The target is a putative MarR family transcriptional regulator from Actinomycetota.

Target sequence: MTQVPWLDDHQQRVWRAWLQVNGRLTAQMQRNMQADAGLSLPDFEVLVMLTDVESGSVRVSDLARGLQWERSRLSHHLTRMEKRGLVARAECVEDGRGAIVLLTPQGRTAIEAAAPAHVRTVRQLFIDRLDEADLAALNRITDKLLEGLPPQG

Starting nanobody, numbered sequentially along its chain: EVQLVESGGGLVQAGGSLRLSCAASGFTFSSYTPTWYRQAPGKEREWVAAINSGGDAIYADSVKGRFTISRDNSKNTVYLQMNSLKPEDTAVYYCNVGRFDAYKPPEEYWGQGTQVTVSS

Structure prediction before any mutation:
């Protein structure tokens, strides 16, 4: 015998609000990124991953895993970014196991120019709307939720 | 405190060779990806070669096959071996390391540069 653990009215309101915040925040960040820097959020995510790695270059397979993207989606997106001069692909000299992706000078300039406006967007839409008690509560809540989710990769 | 000092530049005839060095201090060099850049008069600075912590090297198309980047972590130094030099390789060559976080101020360090002049 299975009983469905339906949400009560309060739980449903909280859950629906969470979904709305995530969807609307993402949509506004995409609009701002395009207007401020001429980049999509996927462009920005790729560029961030490339700047986050200590090596300054990443195998395509590792980049796909870090972004949680399918390999073919990433390869197609990198082709478009490469045509725009933002990234370059090169073969790994030693093992030939796939392309290495690196920032071009244009890509580095793009991410460095985009970051200040993006930080302002995150402040306006999220951080500055919350006081210290709110941020502490949100940190506790996100810690609880992340403990129950599978690791990213 | 991070410091990068380039050396090894000079005047050389076309077809010749030079070896540039970049000596680093103030950090654990083995954990960084040193990058060589160059800037010719009246042109934008351009990326030349980089070598990651695992020893994988990547090169701009204009120098592939002629330049070799290498590192000696025991001496905290990265090298650029430049062979078959051409007049268009004339530039100031810079060593760079950097750290970027999308939500914090970027950190970037440059050496002073070393002049390479290739005469025809």
């Amino acid at each position: 015998m299975t009983q469905v653990p339906w949400l009560d009215d309060h739980q449903q309101r909280v859950w629906r609000a969470w979904l709305q915040v995530n969807g609307r925040l993402t949509a506004q960040m995409q609009r701002n990124m395009q207007a401020d820097a001429g980049l999509s959020l996927p462009d920005f995510e790729v560029l961030v991953m490339l700047t986050d790695v200590e090596s300054g270059s990443v195998r395509v397979s590792d980049l796909a895993r870090g972004l949680q993207w399918e390999r073919s989606r990433l390869s197609h997106h990198l082709t478009r970014m490469e045509k725009r001069g933002l990234v370059a692909r090169a073969e790994c000299v030693e093992d030939g196991r796939g392309a290495i992706v690196l920032l071009t000078p244009q890509g580095r300039t793009a991410i460095e120019a985009a970051a200040p406006a993006h930080v302002r967007t995150v402040r306006q839409l999220f951080i500055d709307r919350l006081d210290e008690a709110d941020l502490a509560a949100l940190n506790r809540i996100t810690d609880k939720l992340l403990e129950g989710l599978p690791p990213q990769g | 405190e991070v410091q990068l000092v380039e050396s090894g530049g000079g005047l050389v005839q076309a077809g010749g060779s030079l070896r540039l060095s970049c000596a680093a201090s103030g950090f654990t060099f083995s954990s960084y990806t040193p990058t060589w850049y160059r800037q010719a008069p009246g042109k934008e600075r351009e990326w030349v070669a980089a070598i990651n912590s695992g020893g994988d090297a990547i090169y701009a198309d204009s120098v592939k096959g002629r330049f070799t980047i290498s590192r000696d972590n025991s001496k905290n130094t990265v090298y650029l071996q430049m062979n078959s030099l051409k007049p268009e390789d004339t530039a100031v060559y810079y060593c760079n390391v950097g750290r970027f976080d999308a939500y914090k101020p970027p950190e970037e360090y440059w050496g002073q540069g070393t002049q390479v002049t290739v005469s025809s």

All structures here, and every verdict on whether a replacement strengthens, weakens or maintains binding, come from computation rather than measurement.

## Round 1: F100W and Y103H

Making F100W and Y103H together in the nanobody's CDR3 is predicted to destabilize the complex. At the start, binder F100 lies against the target's helical residues T51, I111, E112 and A115, while binder Y103 both touches and hydrogen-bonds to target H118. The variant cannot be placed reliably, so its contacts are unknown. The bulkier indole or the shorter histidine could be responsible. The starting design remains the running best.

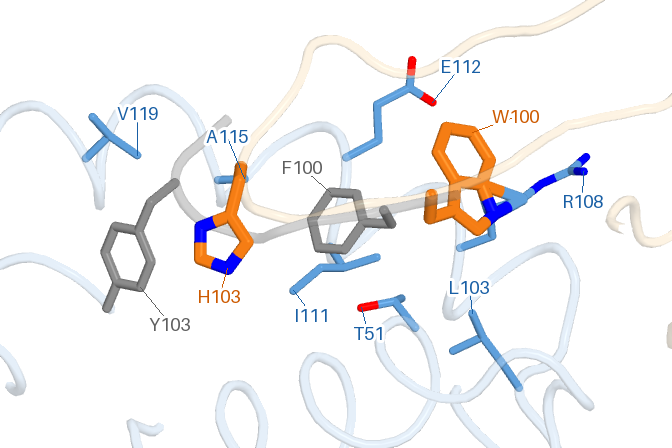
F100W and Y103H near target T51, I111, E112, A115 and V119, with old side chains in gray, new ones in orange and target residues in blue. Here and below, any dashes link polar atoms that lie close in one sampled model; only those that persist from model to model count as bonds in the text.

## Round 2: S31L and T33S

The CDR1 pair S31L and T33S is expected to reduce affinity. The original residues only graze a target loop, binder S31 at E54 and binder T33 at S55 and G56. Such light contacts do not explain the loss, and the variant has no trustworthy pose to inspect. Neither replacement is kept.

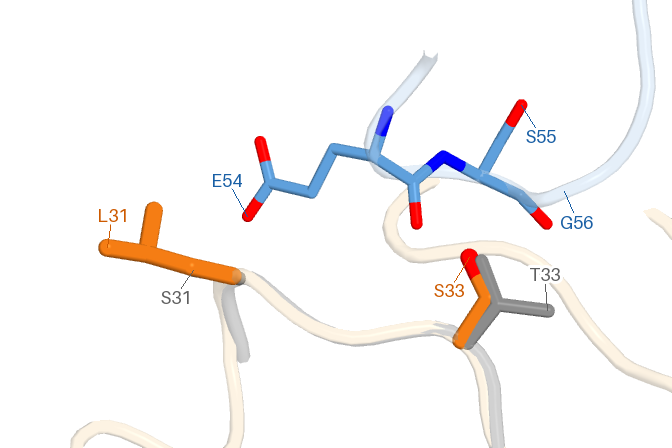
S31L and T33S beside target E54, S55 and G56, with the variant laid onto the earlier pose.

## Round 3: I58W and F100W

Combining I58W in CDR2 with F100W is predicted to diminish binding, and both are dropped. Binder I58 just brushes target L102, whereas F100 already rests on the helices. Again the variant's placement is uncertain. Both variants with W100 fare poorly, hinting at limited room there, but neither tests it alone.

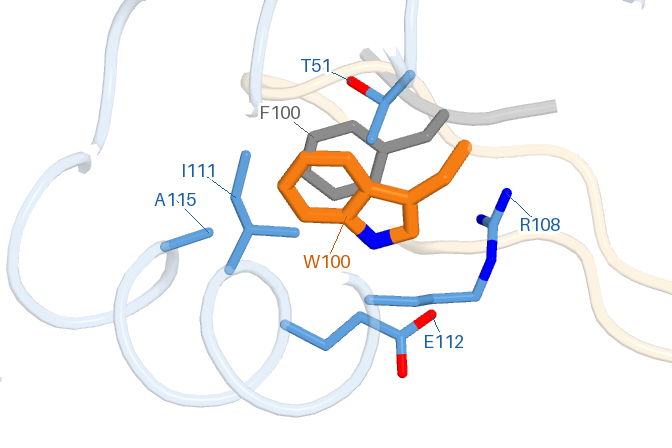
F100W among target T51, R108, I111, E112 and A115.

## Round 4: S31T

On its own, S31T is expected to leave affinity about unchanged. Threonine keeps the hydroxyl and adds a methyl group, turning a glancing touch on target E54 into proper packing. That extra contact apparently adds little, and the starting design stays the running best.

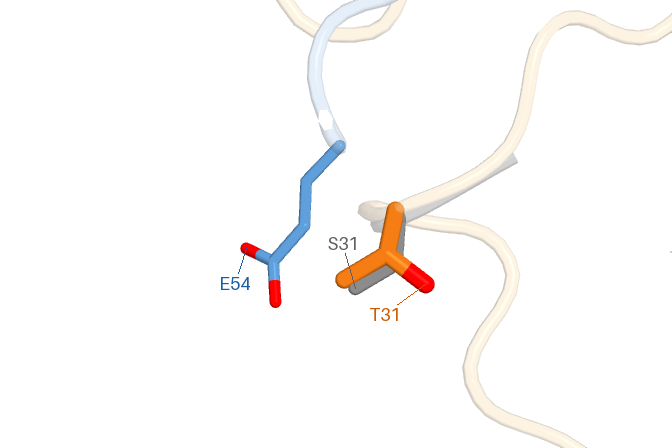
S31T next to target E54, with the old binder laid onto the new pose.

## Round 5: E108N

The CDR3 replacement E108N is predicted to stabilize the complex. Binder E108 holds its negative charge close to another, target E112. The neutral asparagine hydrogen-bonds to that same glutamate, so the likely benefit is the exchange of a repulsion for an attraction. Elsewhere, binder P106 settles against E112, and binder S53 gains a hydrogen bond to the backbone of target S55. This becomes the running best.

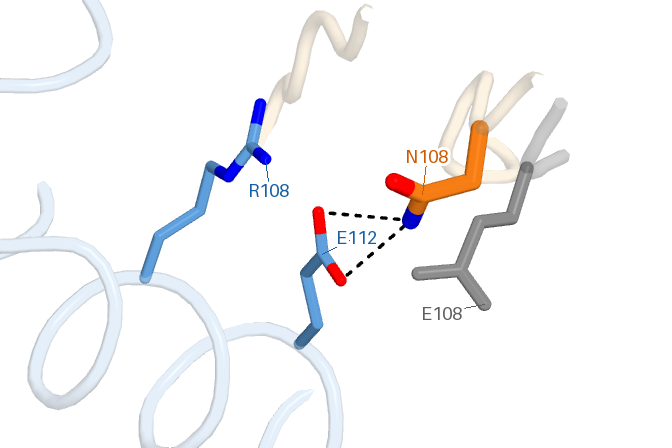
E108N with target R108 and E112, the old binder laid onto the new pose.

## Round 6: D56H and A102V

Together, D56H in CDR2 and A102V in CDR3 are expected to enhance affinity. Binder D56 lies against target I100; histidine keeps that contact, reaches target L102 and hydrogen-bonds to target S57. Binder A102 hardly reaches a nonpolar patch on the target's helices, whereas valine nestles against F44, V48 and A115 there.

Both changes plausibly cover hydrophobic surface better, though their shares cannot be separated. The pair is carried forward despite two lost hydrogen bonds, one between the backbones of binder S53 and target S55, the other from binder N96 to target R108.

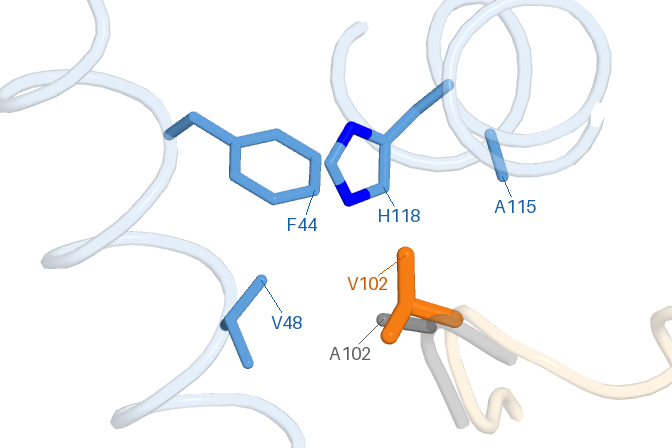
A102V facing target F44, V48, A115 and H118.

## Round 7: T35L and N108Y

With T35L in CDR1 and N108Y in CDR3, binding is predicted to diminish sharply. The tyrosine still hydrogen-bonds to target E112 and also leans on it. Leucine, however, gives up the contact that binder T35 makes with target P105 and finds no lasting substitute. Binder S53 also loses a hydrogen bond to the backbone of target E54, and binder H56 leaves target L102. The contacts cast more suspicion on T35L without clearing N108Y, and both are discarded.

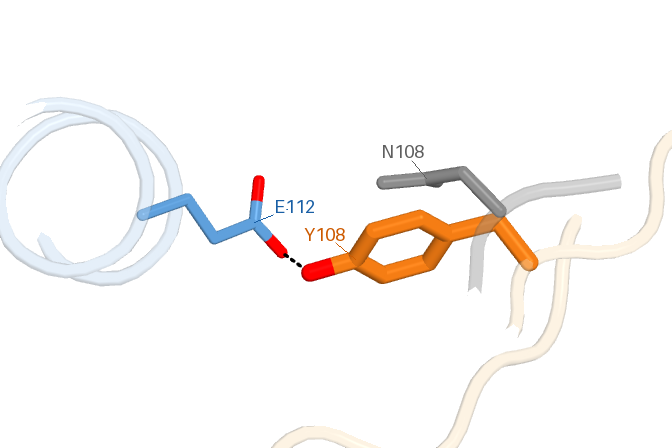
N108Y beside target E112.

## Round 8: S31T, H56D and V102A

Adding S31T while reverting with H56D and V102A is predicted to destabilize the complex. Binder T31 again meets target E54, and binder N52 gains a hydrogen bond to target S57. But aspartate retains only target I100 of the histidine's partners, and alanine merely skims the patch around target F44 and V48. Since S31T alone is neutral in round 4, the reversions probably account for the loss. The running best keeps H56 and V102.

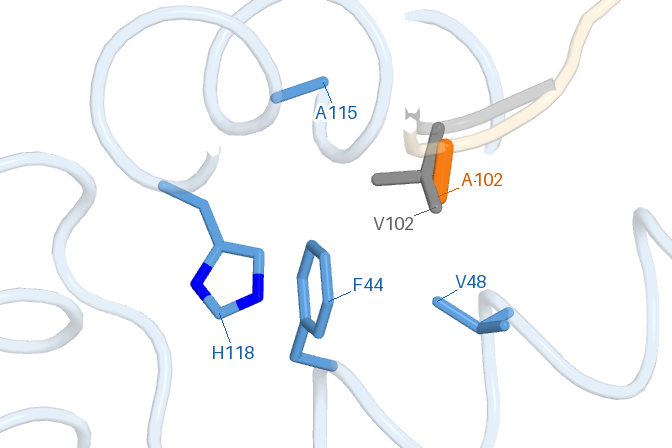
V102A opposite target F44, V48, A115 and H118.

## Round 9: N52G, G54Q and I58L

Three CDR2 replacements, N52G, G54Q and I58L, are expected to reduce affinity greatly. In the running best, binder N52 sits against target S55 and G56 and hydrogen-bonds to their backbone, while binder G54 pairs backbone to backbone with S55. All of this disappears, along with the bond from binder S53 to target E54. The new Q54 only grazes target I100, and L58 keeps target T104 but loses L102.

The collapse of this hydrogen-bond network is the likeliest cause. Glycine at 52 has no side-chain amide to offer, and glutamine at 54 may disfavor a turn that glycine allows. None of the three is kept.

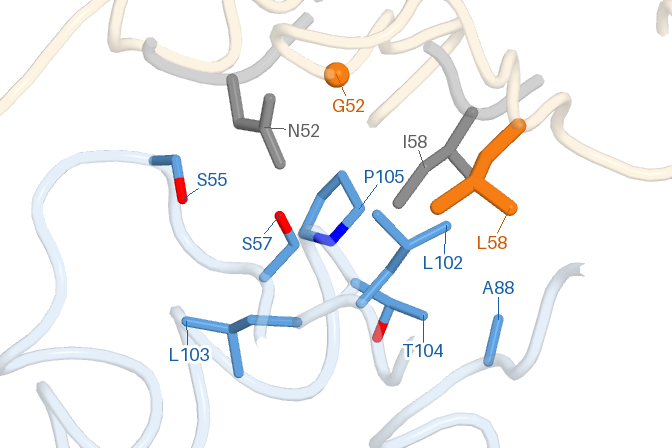
N52G and I58L with target S55, S57, L102, T104 and P105.

## Round 10: Y103L

By itself, Y103L is predicted to diminish binding. The binder's tyrosine gives target H118 both a packing surface and a hydrogen bond. Leucine, shorter and without a polar group, makes only faint contact with H118 and V119. New contacts from binder V102 to target I111 and from binder N108 to target R108 evidently do not compensate, so Y103 stays.

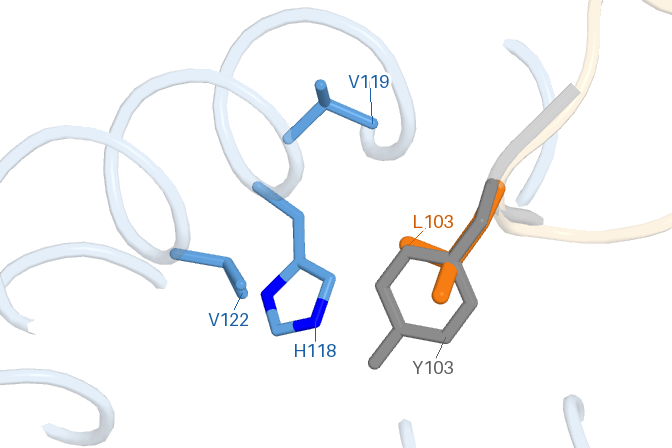
Y103L near target H118, V119 and V122.

## Round 11: S53T, A57T and F100I

The combination of S53T and A57T in CDR2 with F100I in CDR3 is predicted to boost binding. Binder T53 hydrogen-bonds to the target backbone at both E54 and S55, where serine reaches only E54, and binder T57 picks up a light touch on target L102.

Isoleucine at binder position 100 keeps target T51 and E112 and trades I111 and A115 for R108, while binder V102 takes up contact with I111. A smaller side chain may let CDR3 seat better, though the extra CDR2 bond could matter as much. All three enter the running best.

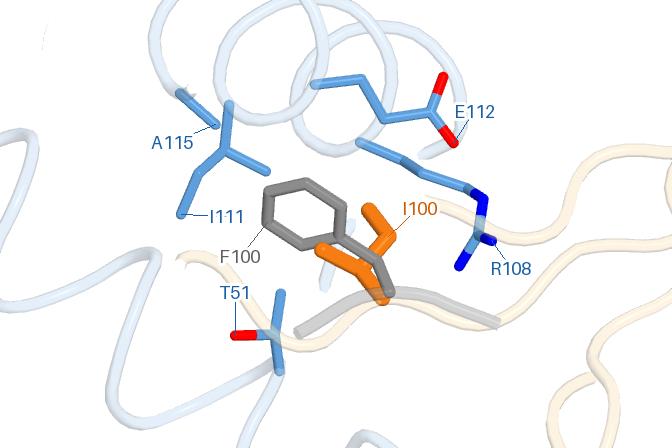
F100I among target T51, R108, I111, E112 and A115.

## Round 12: H56I

The single replacement H56I is expected to reduce affinity. At this stage the binder's histidine spans target I100 and L102, while isoleucine touches only L102. Like aspartate earlier, it covers just one of the pair, which suggests that the ring's reach and shape matter more than hydrophobicity alone. H56 is retained.

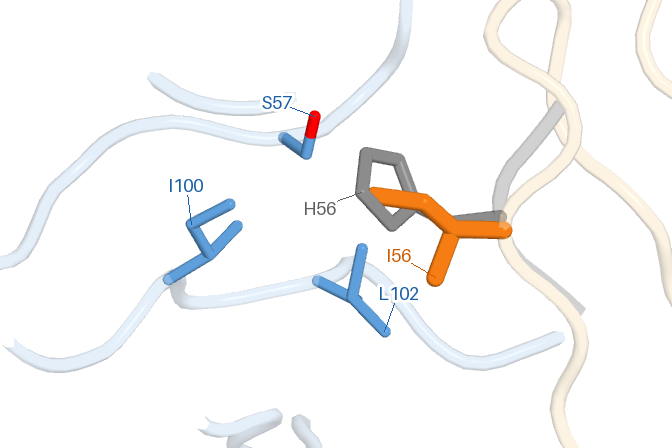
H56I with target S57, I100 and L102.

## Round 13: T35R

In CDR1, T35R is predicted to destabilize the complex severely. Threonine's contact with target P105 gives way to an arginine pressed against target R108, bringing two positive charges together. Binder A50 also comes off P105, and the hydrogen bonds to the target's E54–S57 loop reshuffle, with both gains and losses.

Repulsion probably contributes, but the uncharged leucine of round 7 also loses P105, so the site may simply need a small residue. T35 stays.

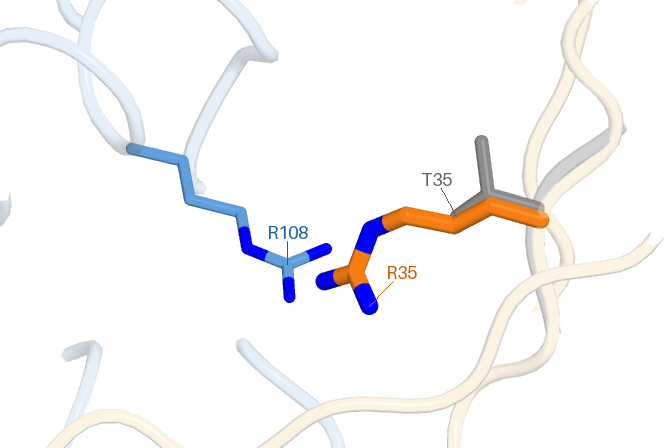
T35R beside target R108, with the old binder laid onto the new pose.

## Round 14: F29I and I58V

Pairing F29I in CDR1 with I58V in CDR2 is expected to enhance affinity. Binder position 29 makes no persistent target contact in either form. Valine at 58 keeps target T104 but lets go of target L102, as does binder H56. Meanwhile binder N52 closes onto target G56, hydrogen-bonding to its backbone and to target S57.

The replaced residues' own contacts do not explain the gain, which may come indirectly from how CDR2 sits. Both are carried forward.

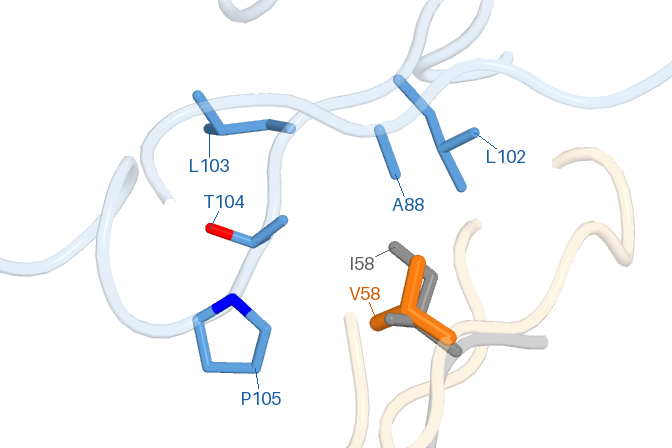
I58V near target A88, L102, T104 and P105.

## Round 15: G98S

With G98S in CDR3, binding is predicted to stay about the same. The binder's glycine lightly touches target R108, and serine adds only an equally faint contact with target E112. The running best keeps G98.

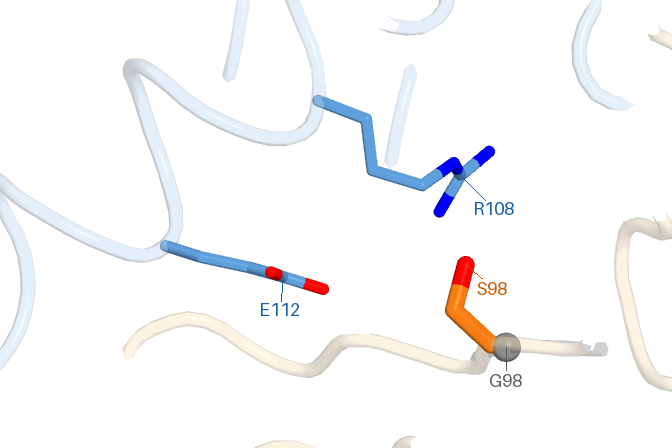
G98S with target R108 and E112.

## The overall best design

The design from round 14 is the best overall, and it is predicted to bind far better than the start, with a confidently modelled interface. It carries F29I, S53T, D56H, A57T, I58V, F100I, A102V and E108N.

Final sequence: EVQLVESGGGLVQAGGSLRLSCAASGFTISSYTPTWYRQAPGKEREWVAAINTGGHTVYADSVKGRFTISRDNSKNTVYLQMNSLKPEDTAVYYCNVGRIDVYKPPENYWGQGTQVTVSS

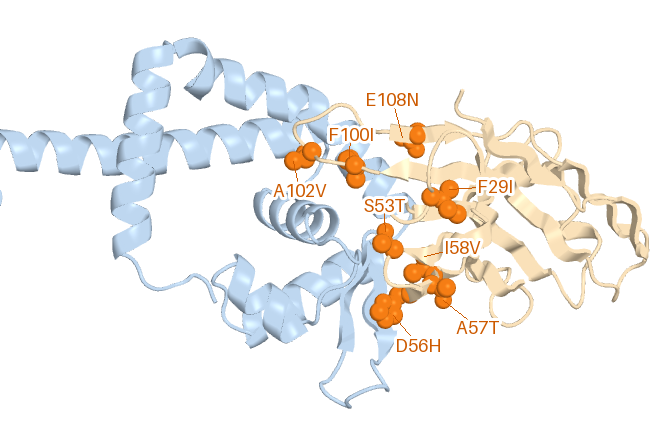
The whole final complex, with the target in pale blue, the binder in pale orange and side chains that differ from the start as orange spheres.

## What this target wants from a binder

Against the target's helices, the predictions favor moderately sized hydrophobic side chains in CDR3: isoleucine at binder position 100 against target T51, I111 and E112, and valine at 102 against target F44, V48, I111 and A115. Both arrive alongside other replacements, so their individual worth is uncertain. Single replacements give firmer support to tyrosine at binder position 103, bonded to target H118, and to a neutral asparagine at 108, bonded to target R108 and E112.

Along the target's E54–S57 loop, the models favor a CDR2 that keeps its hydrogen bonds, with an amide at 52, glycine at 54 and histidine at 56, supported by packing from threonine at 53. Nearby, the binder's small T35 and A50 join framework W47 around target P105, and binder V58 rests on target T104.

The predictions argue against like charges, whether an acid at binder position 108 or an arginine at 35. They also disfavor variants that enlarge position 35, put tryptophan at 100, shrink 102 to alanine, give up H56 or Y103, or strip CDR2 of its bonds to the target's backbone.